# Side chain by side chain: a minibinder against a staphylococcal DUF3168 protein

The starting design was a 79-residue minibinder that laid its strands against a largely helical patch of its target, a DUF3168 domain-containing protein from Staphylococcus.

Target: MTIKYTPAQLLYDATFTALKGLGIEVIDSKDITNKIPYPFFVVGQFKTIKTEYTFNSYHGTFNGTIDVWSNDNDLGEHNLCVNYAETILSEITEIEDYQIRYKEITTNTIIDYSTDIELLHTIINIEYEVL

Starting design: NDKLNFSILIAFKEDGKNILLAKRKGKKNLIIPEEKGGEDWSEYRDDDLVFVVDKKRKTVIVTDEDSGESVEKPALILN

Co-folded model of the target and the binder:
């Protein structure tokens, strides 16, 4: 019996591995704790937007969310971290037997003033097309 | 000069050693141990490429010793 992973699971694994290759801490959304060193990435589950199966091939669109957290007031360093994440994510072209291409990356940065510590939080939304 | 077109430059420590991760688009990552350094600077070398990190400015000057050309780029410096 061969376990076959969905493209969504493969994209989660590939994005997690790619970001971890930057030497920056990467966690699953369920593992956030106060002890995680800043900066860090949080990788969410990928959502299937649409799929089709034609000529024994799989085609689909998948969306995921990566959060970037920094506790440093240096917005320039935070933005560099975000830019590096966007770069490495945009260069993922293959997961197992699937060829993939990113379709869209959007970012939104929020400054959290809720405590004595100013936090920088960027939400990266990324969409991949499986070809 | 395509030899100097680095998109990612991250200096970090691994097992107490200073390492530079350098990536050009479409090329294998360079993972370079520190050649020499001081309190405010580190030097890394890969073939004819020399990377000098300024820890206060958080920049890297990348020099191609064959051509003598240099570029200065931002670098992410991790503890």
């Amino acid at each position: 019996m061969t376990i076959k992973y969905t493209p969504a699971q493969l994209l989660y694994d590939a994005t997690f591995t790619a970001l971890k290759g930057l030497g920056i801490e990467v966690i699953d959304s369920k593992d956030i704790t106060n002890k995680i060193p800043y900066p860090f990435f949080v990788v969410g589950q990928f959502k299937t937007i649409k799929t089709e199966y034609t000529f024994n091939s799989y085609h689909g669109t998948f969306n995921g969310t990566i959060d970037v957290w920094s506790n440093d007031n240096d917005l320039g360093e935070h933005n560099l971290c975000v830019n590096y994440a966007e770069t490495i994510l945009s260069e993922i072209t293959e997961i197992e037997d699937y060829q993939i291409r990113y379709k869209e990356i959007t970012t939104n940065t929020i400054i959290d003033y809720s405590t004595d510590i100013e936090l920088l939080h960027t939400i990266i939304n990324i969409e991949y097309e499986v070809l | 000069n395509d030899k100097l077109n680095f998109s990612i430059l991250i200096a970090f420590k691994e097992d107490g050693k200073n390492i530079l991760l350098a990536k050009r688009k479409g090329k294998k990552n360079l993972i370079i141990p520190e050649e020499k350094g001081g309190e405010d600077w580190s030097e890394y070398r890969d073939d004819d490429l020399v990377f000098v990190v300024d820890k206060k400015r958080k920049t890297v000057i990348v020099t191609d010793e064959d051509s003598g050309e240099s570029v200065e780029k931002p670098a992410l410096i991790l503890n």

On the binder's first strand, Ile8 and Ile10 rested against the target's Leu22 and Tyr84, while Leu9 made a backbone hydrogen bond to Tyr84. Around them, binder residues Leu21, Pro74, Leu76 and Leu78 touched the target's Leu22, Leu80, Tyr84 and Pro39, respectively. The binder's Lys23 and Lys58 formed salt bridges with target Glu91 and Glu77.

However plausible they seem, all structures and binding effects here were computed, not measured.

## 1. I8R/G26R

Arginine replaced both Ile8, which lay against the target's Leu22, Tyr84 and Thr87, and Gly26, a loop residue that grazed target Glu91. Predicted binding was far weaker, and no reliable pose emerged. A charge in Ile8's greasy surroundings was a likely cause, though losing a flexible glycine could also have mattered.

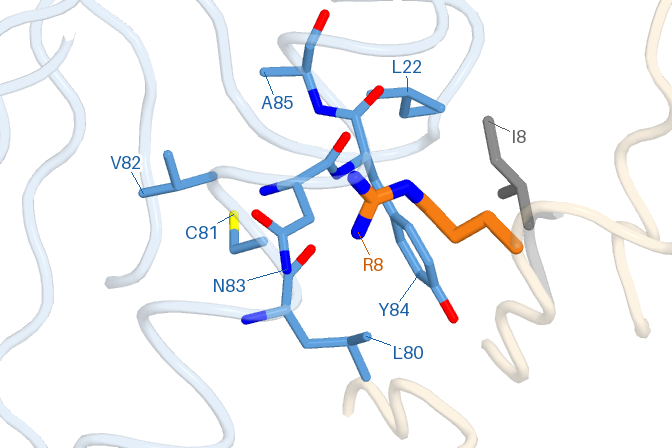
I8R laid onto the earlier pose, with the old side chain gray, the new one orange and target residues, including Leu22 and Tyr84, blue. Each close-up shows one of several predicted models, with close polar atoms joined by dashes; the text follows the consensus of the predictions, so the two can differ.

## 2. I10L

Ile10, touching the target's Leu22 and Tyr84 from the first strand, became leucine. The mutant came out about level in the prediction, so the start remained the running best. Leucine kept both contacts, and binder Leu78 picked up target Ile24. An equally large hydrophobic side chain apparently served just as well in this setting.

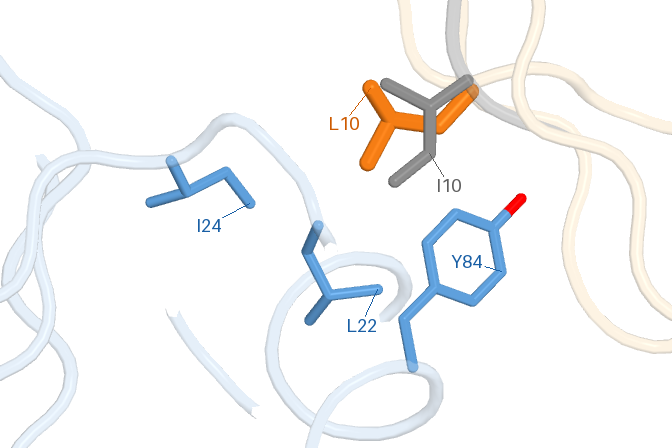
I10L beside the target's Leu22, Ile24 and Tyr84.

## 3. I10V/N29I

Ile10, next to target Leu22 and Tyr84, was shortened to valine, while Asn29, a loop residue with no lasting target contact, became isoleucine. The pair came out ahead in the prediction and became the running best.

Val10 kept Tyr84 but let go of Leu22, Ile29 brushed the target's Gly21 and Ile88, and binder Leu76 gained target Ile24. A smaller strand residue and a greasier loop may have let the binder settle differently, but neither change could be credited alone.

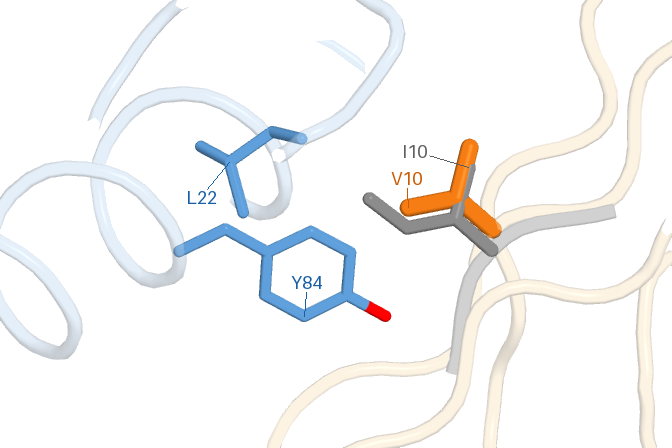
I10V with the target's Leu22 and Tyr84.

## 4. V10L

Val10, resting on target Tyr84, was enlarged to leucine. This mutant badly underperformed the running best in silico and could not be placed with confidence. Leucine had been tolerated alongside Asn29, so the room available at position 10 may have depended on the residue at 29.

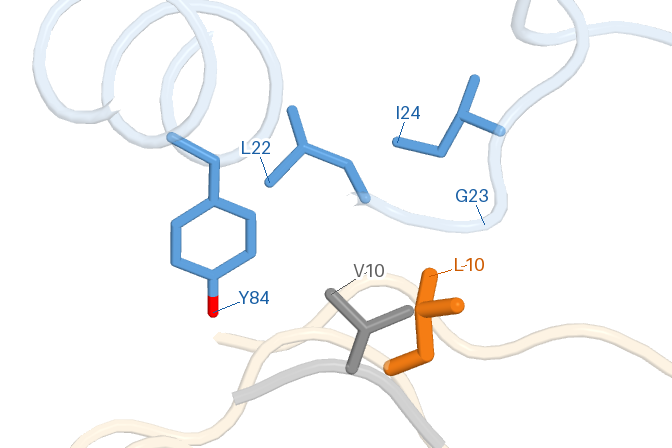
V10L near the target's Leu22, Gly23, Ile24 and Tyr84.

## 5. K25Y/L76K

Loop residue Lys25, in glancing contact with target Glu91, became tyrosine, and Leu76, lying against target Ile24 from the ninth strand, became lysine. Together they were expected to reduce affinity sharply, and no dependable pose was found. Lysine probably suited Leu76's nonpolar neighborhood poorly, although the loop change may have shared the blame.

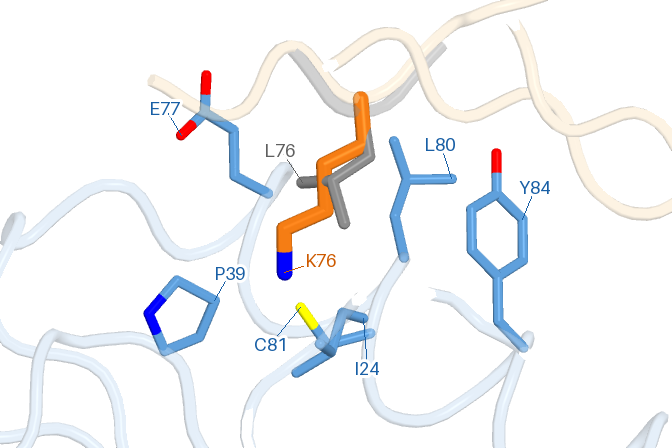
L76K superimposed on the earlier pose, among target residues including Ile24, Pro39 and Tyr84.

## 6. I8M

Methionine took the place of Ile8 against the target's Leu22, Tyr84 and Thr87. The mutant fell far behind in the prediction, with no trustworthy placement. Since methionine is also hydrophobic, the site seemed to need isoleucine's compact, branched shape as well, a shape that also favors strands.

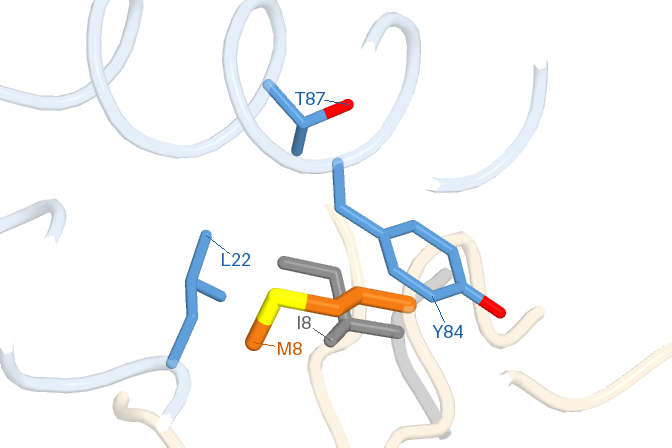
I8M with the target's Leu22, Tyr84 and Thr87.

## 7. I8R/L9M

Two first-strand neighbors changed: Ile8, in contact with target Leu22, Tyr84 and Thr87, became arginine, and Leu9, with its backbone hydrogen bond to Tyr84, became methionine. Predicted binding was much weaker, and the pose was uncertain. Methionine offers the same backbone groups as leucine, so suspicion fell on the arginine shared with mutant 1, though it was not tested alone.

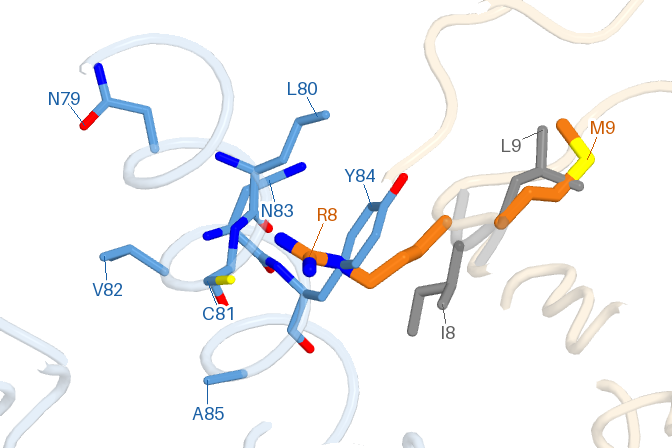
I8R/L9M overlaid on the earlier pose, beside the target stretch from Asn79 to Ala85.

## 8. I8N

Ile8 was exchanged for asparagine at its seat on target Leu22, Tyr84 and Thr87. A large loss of affinity was expected, and no convincing complex formed. Asparagine is close to isoleucine in size, but its amide probably found little in this mostly nonpolar spot to repay the loss of water.

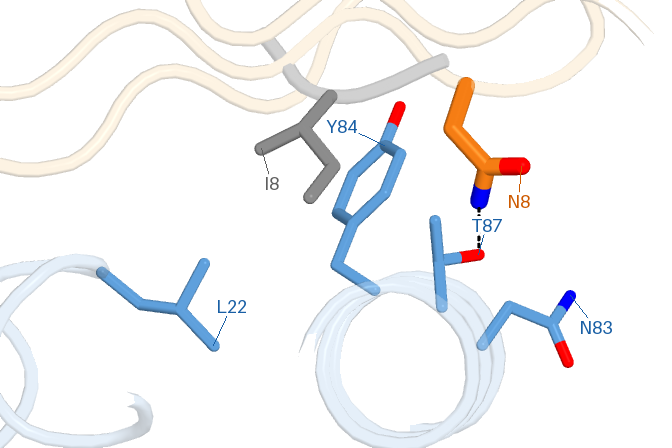
I8N near the target's Leu22, Asn83, Tyr84 and Thr87.

## 9. K25L/P74S

Lys25, at the fringe of target Glu91, became leucine, and Pro74, which met target Leu80 from the eighth strand, became serine. In silico, the pair underperformed by a wide margin and gave no reliable pose. Serine may have given up proline's nonpolar contact and rigidity. Yet mutant 5 had also removed Lys25, so that lysine could have mattered more than its light contact suggested.

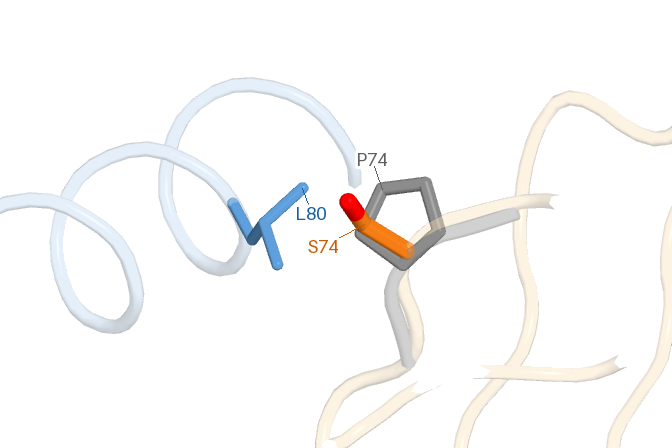
P74S beside the target's Leu80.

## 10. I8F/K23F

Phenylalanine replaced both Ile8, on target Leu22, Tyr84 and Thr87, and second-strand Lys23, which lay along target Ile88 and paired with Glu91. The prediction put this mutant far behind, with its position on the target unresolved. Crowding at position 8, the loss of the lysine's charge, or both could have been responsible.

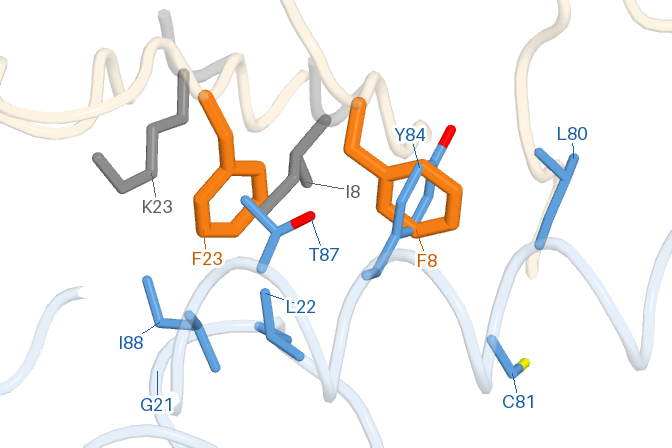
I8F/K23F laid onto the earlier pose, with target residues including Leu22, Tyr84 and Ile88.

## 11. I8D

Aspartate was substituted for Ile8, the neighbor of target Leu22, Tyr84 and Thr87. Predicted binding weakened greatly, and the binder found no clear seat. Burying a carboxylate is costly and aspartate is a poor strand former, either of which could explain the result.

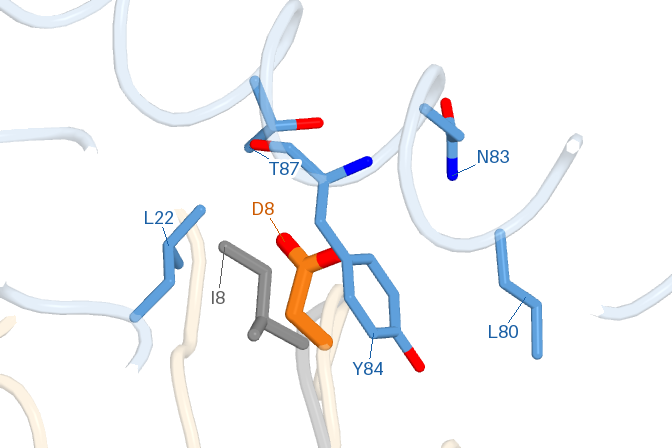
I8D overlaid on the earlier pose, near target residues including Leu22, Tyr84 and Thr87.

## 12. F12R

Phe12, farther along the first strand and without a consistent target contact, became arginine. This mutant strongly outperformed the running best in silico and took its place, carrying I10V/N29I forward.

Arg12 leaned on the target's loop residue Gly23 and hydrogen-bonded to its backbone, while binder Leu21 lost touch with target Leu22. Arginine's reach and hydrogen-bond donors likely supplied an anchor that phenylalanine could not.

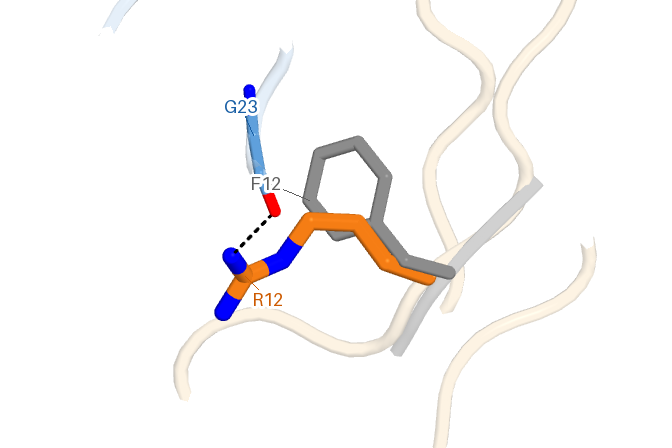
F12R with the target's Gly23.

## 13. K23L

Lys23, which touched target Ile88 and formed the salt bridge with Glu91, became leucine. The change was expected to reduce affinity severely, and it left no credible pose. Leucine could in principle cover Ile88 but cannot pair with a glutamate, suggesting that lysine's charge or reach was important.

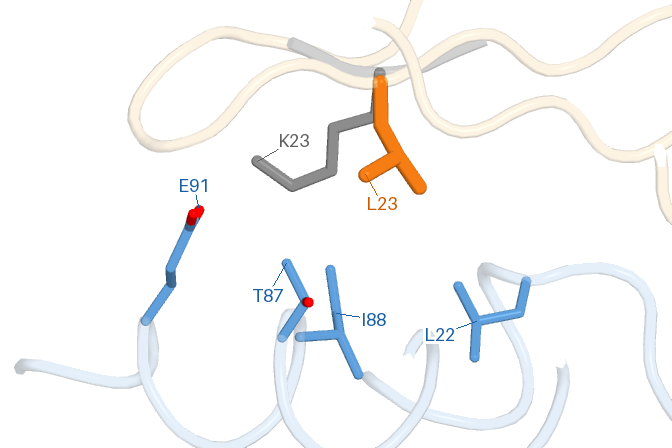
K23L superimposed on the earlier pose, with the target's Leu22, Thr87, Ile88 and Glu91.

## 14. I8F

Ile8, still against target Leu22, Tyr84 and Thr87, became phenylalanine, this time as a single change. The mutant came out far behind in the prediction and lacked a dependable pose. The ring was probably too bulky, in keeping with a site sensitive to shape as well as polarity.

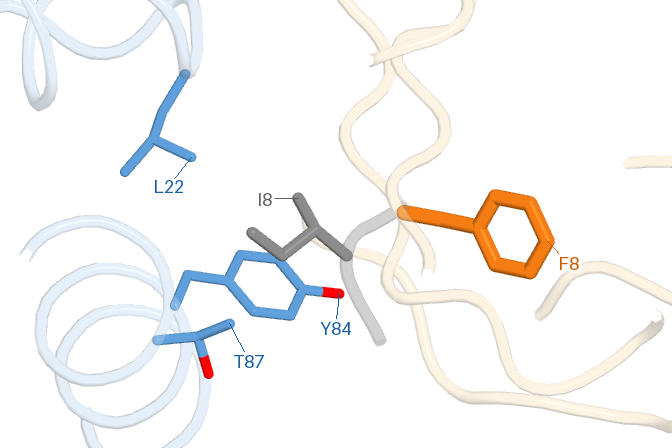
I8F laid onto the earlier pose, beside the target's Leu22, Tyr84 and Thr87.

## 15. K58M

On the seventh strand, Lys58 lay against target Glu77 and formed a salt bridge with it; methionine replaced it. Predicted binding was weaker, so the lysine stayed. Met58 still touched Glu77 but made no salt bridge. Elsewhere, binder Leu21 regained target Leu22, and binder Leu76 lost target Ile24. Because methionine roughly mimics lysine's stem, the missing charge was the likeliest cause.

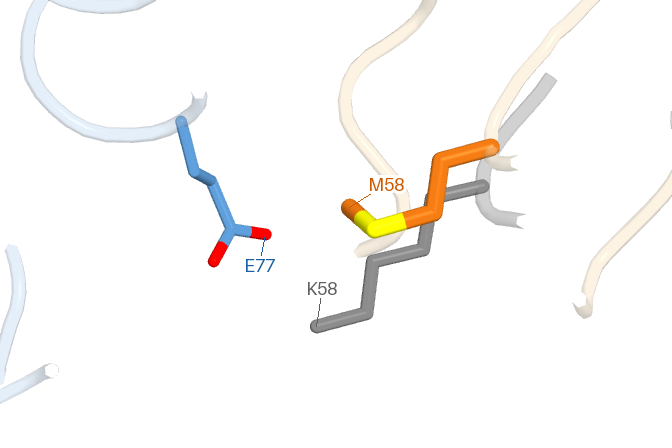
K58M beside the target's Glu77.

## 16. K27Q

Lys27, a loop residue with no persistent target contact, became glutamine. The mutant underperformed heavily in silico, and its placement was uncertain. The contacts did not explain this result.

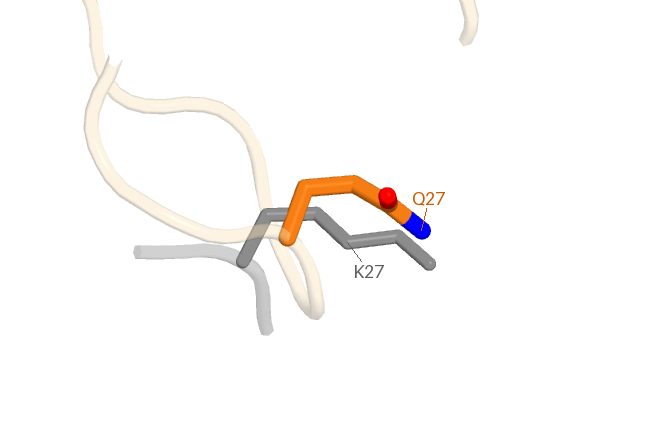
K27Q overlaid on the earlier pose, with no target residue near enough to be drawn.

## What this target wants

The best design overall was mutant 12, carrying I10V/F12R/N29I, with far stronger predicted binding than the start.

Final design: NDKLNFSILVARKEDGKNILLAKRKGKKILIIPEEKGGEDWSEYRDDDLVFVVDKKRKTVIVTDEDSGESVEKPALILN

In its confidently modelled interface, binder Ile29 rested on target Gly21, and binder Gly26 made a backbone hydrogen bond to target Glu91.

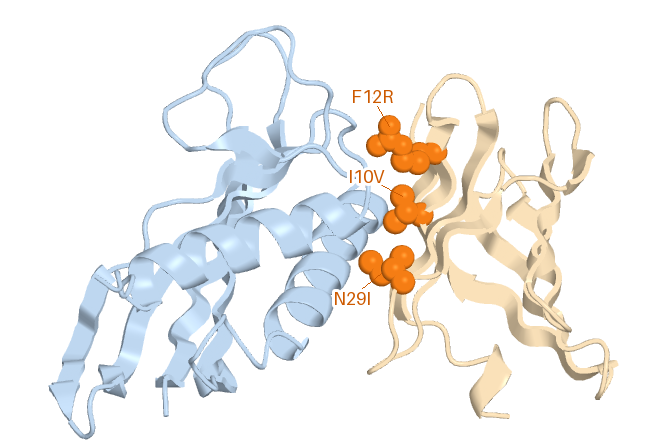
The whole final complex, with the target pale blue, the binder pale orange and the side chains that differ from the start as orange spheres.

The predictions favor a closely fitted first strand over the target's Leu22, Tyr84 and Thr87. That means isoleucine at binder position 8, a backbone hydrogen bond from position 9, and valine at 10 paired with isoleucine at 29. Arginine at 12 extends the interface to the backbone of target Gly23.

Around this center, they favor lysines at 23 and 58 opposite the target's Glu91 and Glu77. The binder's nonpolar Pro74, Leu76 and Leu78 cover target Leu80, Ile24 and Pro39, although none was changed alone.

The predictions argue against polar, charged, aromatic or long flexible side chains at 8, leucine at 10 alongside Ile29, and hydrophobic replacements for either salt-bridging lysine. They also counsel caution with the binder's loop lysines at 25 and 27: every mutant that altered one had much weaker predicted binding, though only Lys27 was changed on its own.